The target is a recombinase from Sphingomonadaceae.

Target sequence: MPTAAVRRYWDWLPSVCVLCGGEAVIHHIMHVNYQRISKDDWLVAPLCPQHHNMGNDSVHALGGERPFLARHGVDLVHWSILNRHKYEIGR

Starting minibinder sequence: QNLSVEEMLARARALVRRSSGEERELYERAERFIEGAREKLSPEELIEIMRDSFGPQFAKLMSGIRAVQ

Backbone model:
Amino acid sequence: MPTAAVRRYWDWLPSVCVLCGGEAVIHHIMHVNYQRISKDDWLVAPLCPQHHNMGNDSVHALGGERPFLARHGVDLVHWSILNRHKYEIGR
Amino acid sequence: QNLSVEEMLARARALVRRSSGEERELYERAERFIEGAREKLSPEELIEIMRDSFGPQFAKLMSGIRAVQ
Repeated sequence: MPTAAVRRYWDWLPSVCVLCGGEAVIHHIMHVNYQRISKDDWLVAPLCPQHHNMGNDSVHALGGERPFLARHGVDLVHWSILNRHKYEIGR
Repeated sequence: QNLSVEEMLARARALVRRSSGEERELYERAERFIEGAREKLSPEELIEIMRDSFGPQFAKLMSGIRAVQ
């Protein structure tokens, strides 16, 4: 279960998939600089189930955020950092 | 120019029809996103998320959408 602070951050994020606009779940960033990272509740992006893990073009099926960026043009790592920063300065 | 979500979608569809190659891919991605987000977001919310999701291509995308007519 996420902490109350993390829950508030996730509630502040858009509720739609950043790629397709469909209803989203929270995707935890898997890789930074080609290295698998530990789950970080503050490095996240909203993705629908298809683009999260159920479709052949999902971030999980493509093997991480860099292949996802190459396929779709959406930089999930940068997105997660940008929106964390926006949240921190807009508090 | 204050476009509704439905007008933005119609213009994205028109841009897809008029475009090819990488430019068409950009507008197809925008069409897909707007179709998915319609009825969930205000026009202002939609634009804000597209700014972040489309990154450096956002200005070109919005200039294209605003110029349709």

All structures and binding outcomes described here are computational predictions, and none comes from an assay.

For the binder substitution F33L, the model predicts severely impaired binding relative to the starting design, which remains the reference, or best design so far. Phe33, in binder helix 2, rests against target Val16, Val18, Cys20 and Gly21. With leucine, no reliable bound arrangement emerges, suggesting that this loop needs the broad aromatic face as well as hydrophobicity.

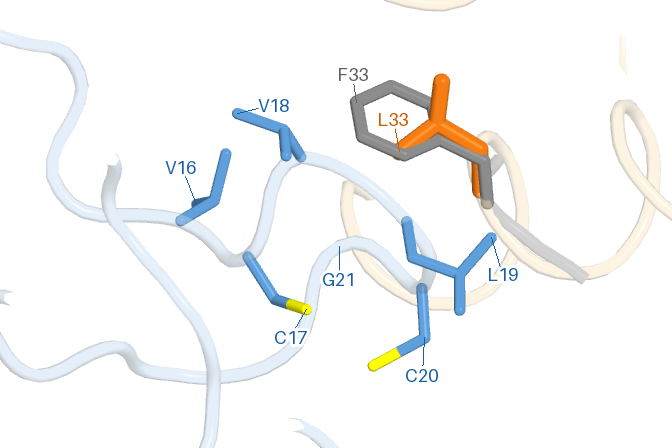
F33L overlaid on the reference pose beside target Val16 to Gly21, with the old side chain gray, the new one orange and target residues blue. Dashes in these pictures mark polar contacts in a single prediction; a bond that most other predictions lack is treated as absent in the text.

The prediction for R29S is much poorer binding. Arg29, also in helix 2, hydrogen-bonds to the backbone of target Gly73. Serine is probably too short to reach it, and the mutant cannot be placed with confidence.

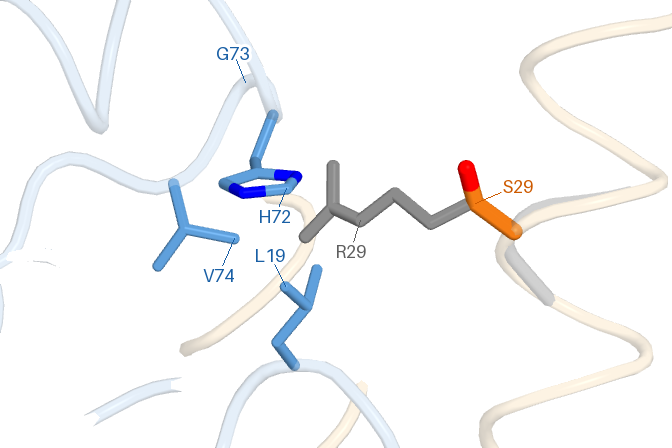
R29S overlaid on the reference pose near target Leu19, His72, Gly73 and Val74.

When R32E is introduced, the computed outcome is a steep decline. Arg32 in helix 2 lies against target Cys20. Glutamate shortens the side chain and reverses its charge, either of which could explain why the binding mode becomes uncertain.

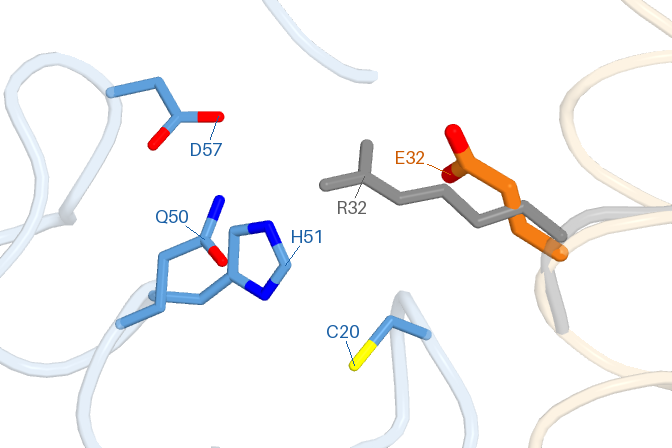
R32E overlaid on the reference pose near target Cys20, Gln50, His51 and Asp57.

With A14E, predicted binding goes up, and this mutant becomes the reference. Neither alanine nor glutamate at this position in binder helix 1 contacts the target consistently, so the contacts do not explain the gain.

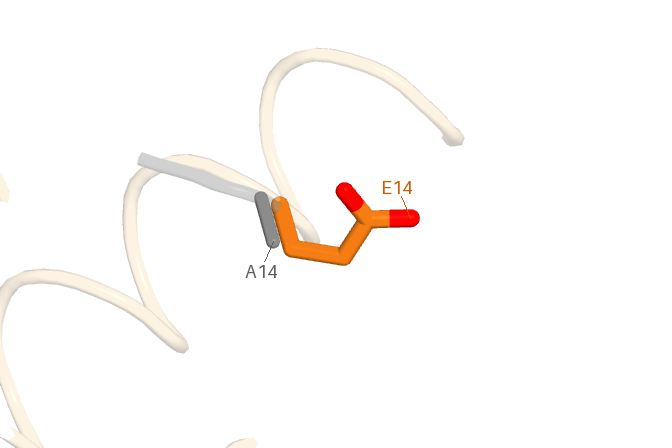
A14E, with no target residue close enough to be drawn.

K40E amounts to a major predicted setback. Lys40, in the binder loop after helix 2, leans on target Val16, whereas the glutamate mutant finds no dependable position. The new negative charge may be repelled by nearby target Glu23.

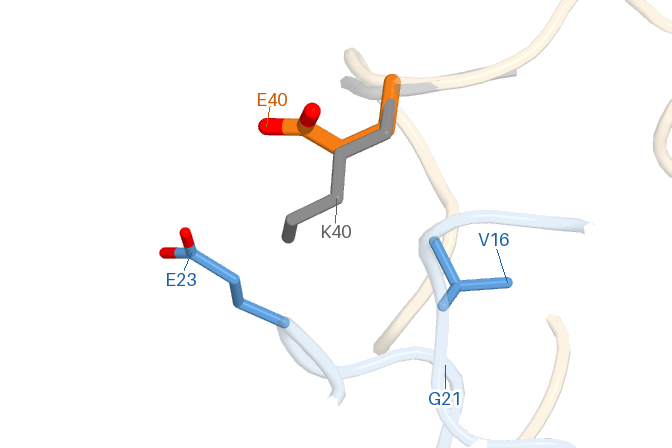
K40E overlaid on the reference pose near target Val16, Gly21 and Glu23.

For F33L, now made alongside Glu14, the model again predicts severely impaired binding. The ring that covered target Val16, Val18, Cys20 and Gly21 is gone, and no credible complex results. The gain from helix 1 evidently cannot compensate.

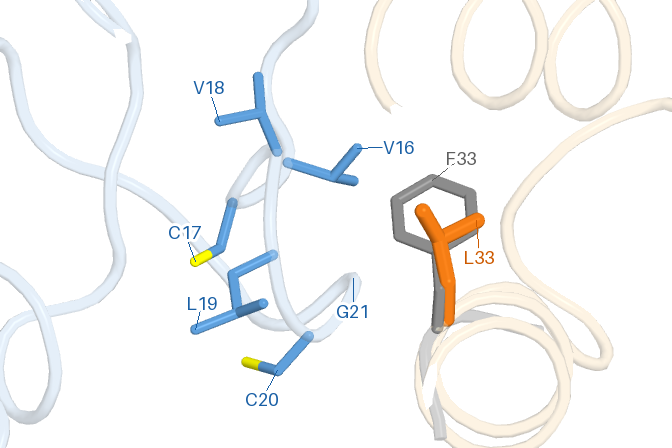
F33L overlaid on the reference pose beside target Val16 to Gly21.

The prediction for R32P with S53Q is much poorer binding. In the reference, Arg32 touches target Cys20 and hydrogen-bonds to target His51, while Ser53 in helix 3 bonds to the backbone of target Val18. The mutant has no trustworthy pose. Proline may distort helix 2 and glutamine may be too long for serine's place, but their effects cannot be separated.

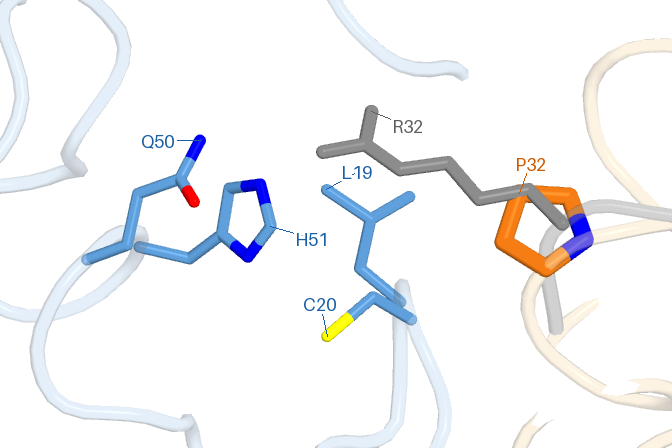
R32P overlaid on the reference pose near target Leu19, Cys20, Gln50 and His51.

When G36Q is introduced, the computed outcome is a sharp decline. Gly36 in helix 2 only grazes target Cys20, Gly21 and Gly22, yet glutamine leaves the complex ill-defined. The helix probably passes too close to the target loop to admit a large side chain.

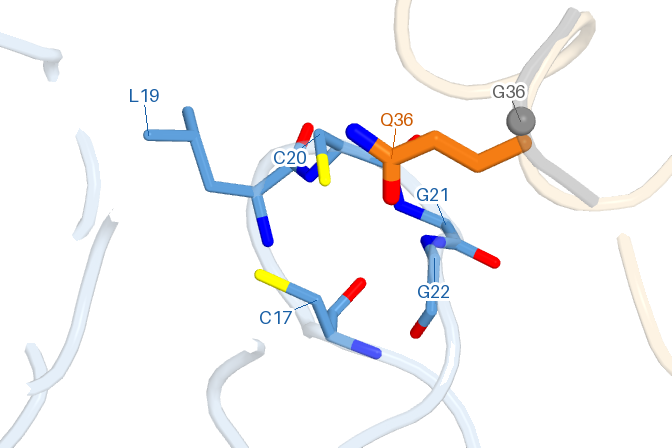
G36Q overlaid on the reference pose near target Cys17 and Leu19 to Gly22.

With F33Y and S53D together, predicted binding falls a long way. Phe33's packing and Ser53's bond to target Val18 give way to an unresolved interface. Tyrosine adds a hydroxyl to a largely nonpolar contact, and aspartate normally cannot donate a hydrogen bond as serine does. Either could be responsible.

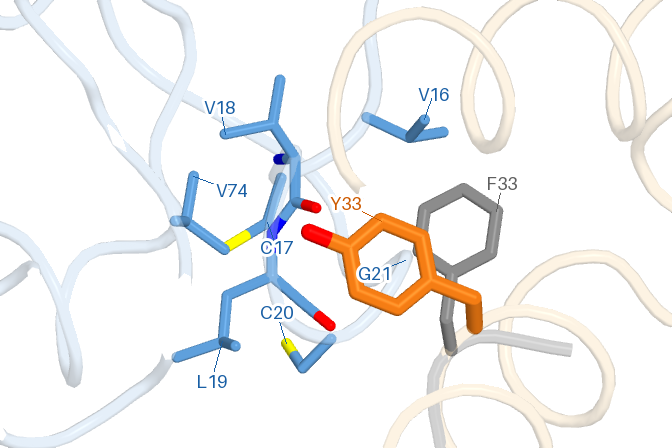
F33Y overlaid on the reference pose near target Val16 to Gly21 and Val74.

R29Y amounts to a large predicted setback. Arg29's bond to the backbone of target Gly73 is no longer supported by a convincing pose. Since both serine and tyrosine fare badly, arginine's flexible reach or positive charge may matter more than bulk.

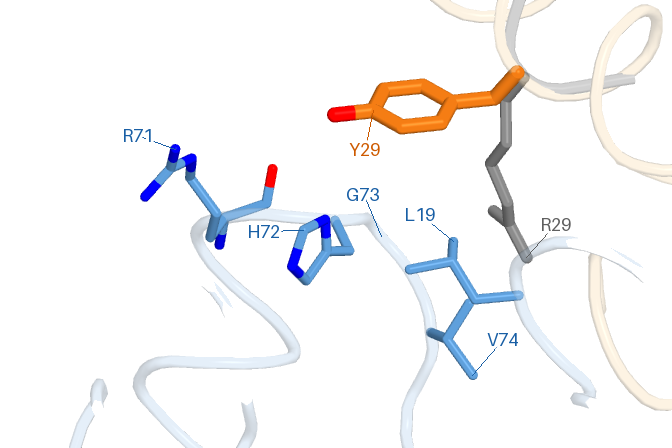
R29Y overlaid on the reference pose near target Leu19 and Arg71 to Val74.

For M8L, the model predicts improved binding, and the mutant replaces the reference. Neither residue at this helix 1 position makes a lasting target contact. Leucine may help the binder's own fold, but the contacts offer no explanation.

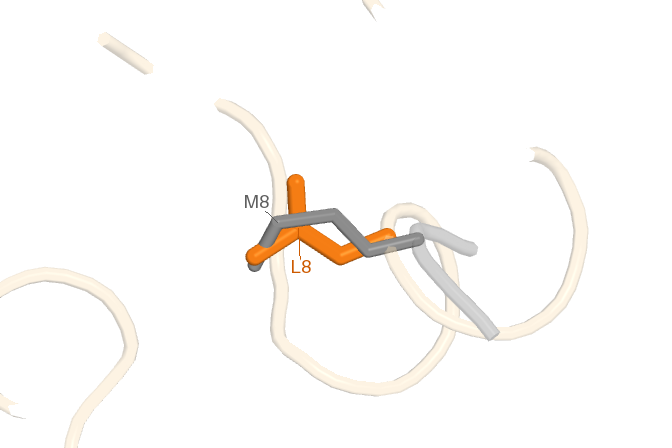
M8L, with no target residue close enough to be drawn.

The prediction for E45R with I49V, both in helix 3, is improved binding, and the pair joins Glu14 and Leu8 in the reference. Glu45 had no regular partner, whereas Arg45 hydrogen-bonds to the backbone of target Trp12 and lies against target Pro14. Val49 keeps isoleucine's contact with that proline. Elsewhere, binder Lys40 gains contact with target Glu23, binder Asp52 meets target Trp79, and binder Ser53 recovers its bond to target Val18. Binder Arg29 loses target Gly73, so that bond appears dispensable here. Arginine's reach is a plausible source of the gain, although neither substitution is tested alone.

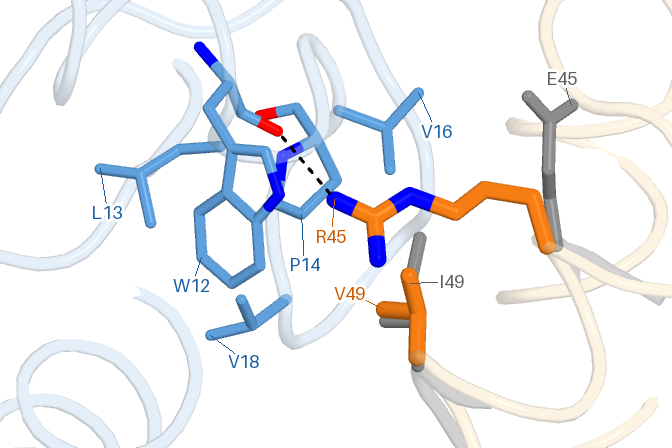
E45R and I49V beside target Trp12, Leu13, Pro14, Val16 and Val18.

When F33A and A37L are introduced together, the computed outcome is a severe decline, with no reliable placement. Alanine removes the ring of Phe33 from the target loop. Ala37 in helix 2 forms a backbone-to-backbone hydrogen bond with target Gly21, a close approach that leucine might obstruct. The share of each substitution is unknown.

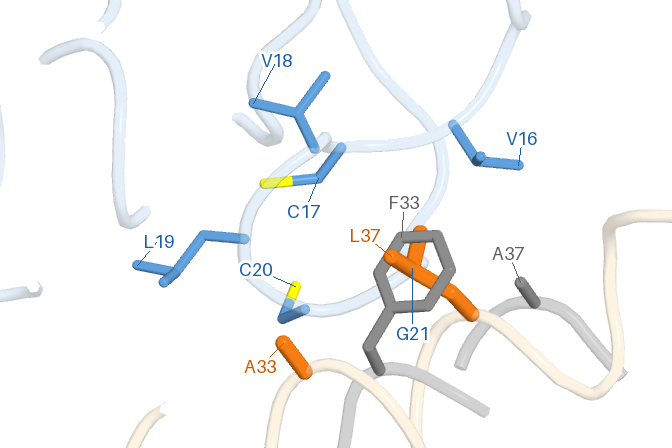
F33A and A37L beside target Val16 to Gly21.

With F33S, predicted binding drops sharply. Ser33 hydrogen-bonds to the backbone of target Leu19, and binder Arg29 settles against that residue too. These contacts apparently cannot replace the ring's coverage of target Val16, Val18, Cys20 and Gly21.

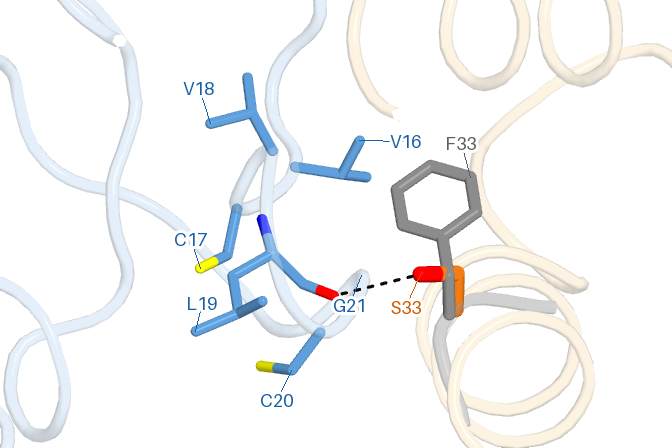
F33S beside target Val16 to Gly21.

R32S amounts to a predicted setback, though a milder one than R32E. Serine only brushes target Cys20, against which arginine packed. Binder Arg29 gains contact with target Leu19 and backbone bonds to Val18 and Leu19. However, binder Phe33, Arg45 and Asp52 lose target Val16, Pro14 and Trp79, respectively, suggesting that Arg32 helps seat the whole interface.

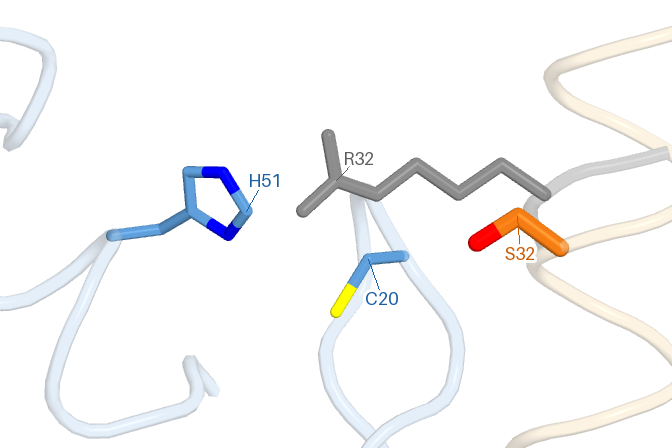
R32S beside target Cys20 and His51.

For R32L with K40E, the model predicts severely impaired binding. Arg32 rested on target Cys20 and Lys40 on target Val16 and Glu23, but the mutant has no well-defined pose. K40E alone was already very damaging in an earlier reference, so leucine's own effect remains unknown.

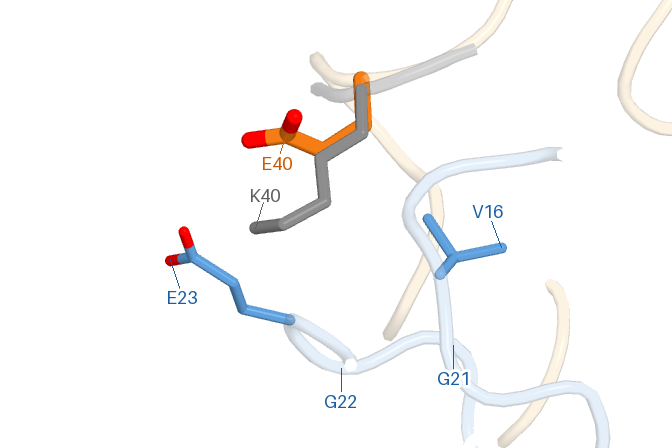
K40E overlaid on the reference pose near target Val16, Gly21, Gly22 and Glu23.

The best design carries M8L, A14E, E45R and I49V. It is predicted to bind far better than the starting design, through a confidently modelled interface.

Final sequence: QNLSVEELLARARELVRRSSGEERELYERAERFIEGAREKLSPERLIEVMRDSFGPQFAKLMSGIRAVQ

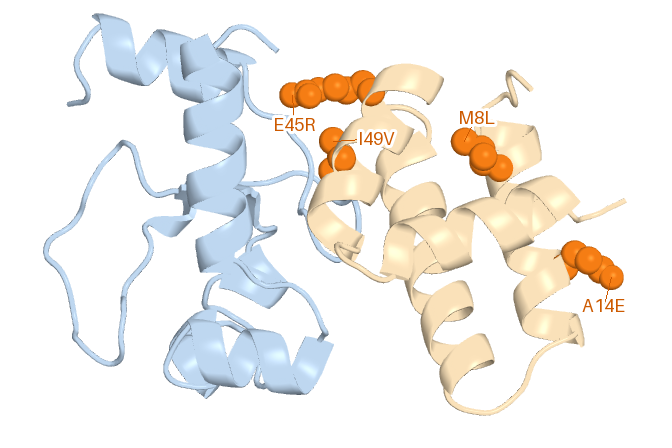
The final complex, with the target pale blue, the binder pale orange and side chains that differ from the start shown as orange spheres.

The predictions favor a binder that fits closely around the target loop from Pro14 to Glu23. Phenylalanine at binder position 33 covers the central patch, and neither leucine nor serine replaces it. Arg32 supports it at target Cys20, while Lys40 and Leu41 flank target Val16, with the lysine also reaching target Glu23. Glycine at position 36, and possibly a small residue at 37, appears to permit the close approach. Arginine is preferred at 29, although its bond to target Gly73 does not persist.

In helix 3, the favored combination is Arg45 reaching the backbone of target Trp12, nonpolar Val49 against target Pro14, and Ser53 bonding to the backbone of target Val18. Binder Asp52, never varied, packs against target Trp79 and Leu82, hydrogen-bonds to Asn83 and forms a salt bridge with Lys86. Leu8 and Glu14 in binder helix 1 help for reasons the contacts do not reveal. The predictions argue against removing the ring at 33, adding bulk at 36, shortening the arginines at 29 and 32 to serine, or placing glutamate at 32 or 40.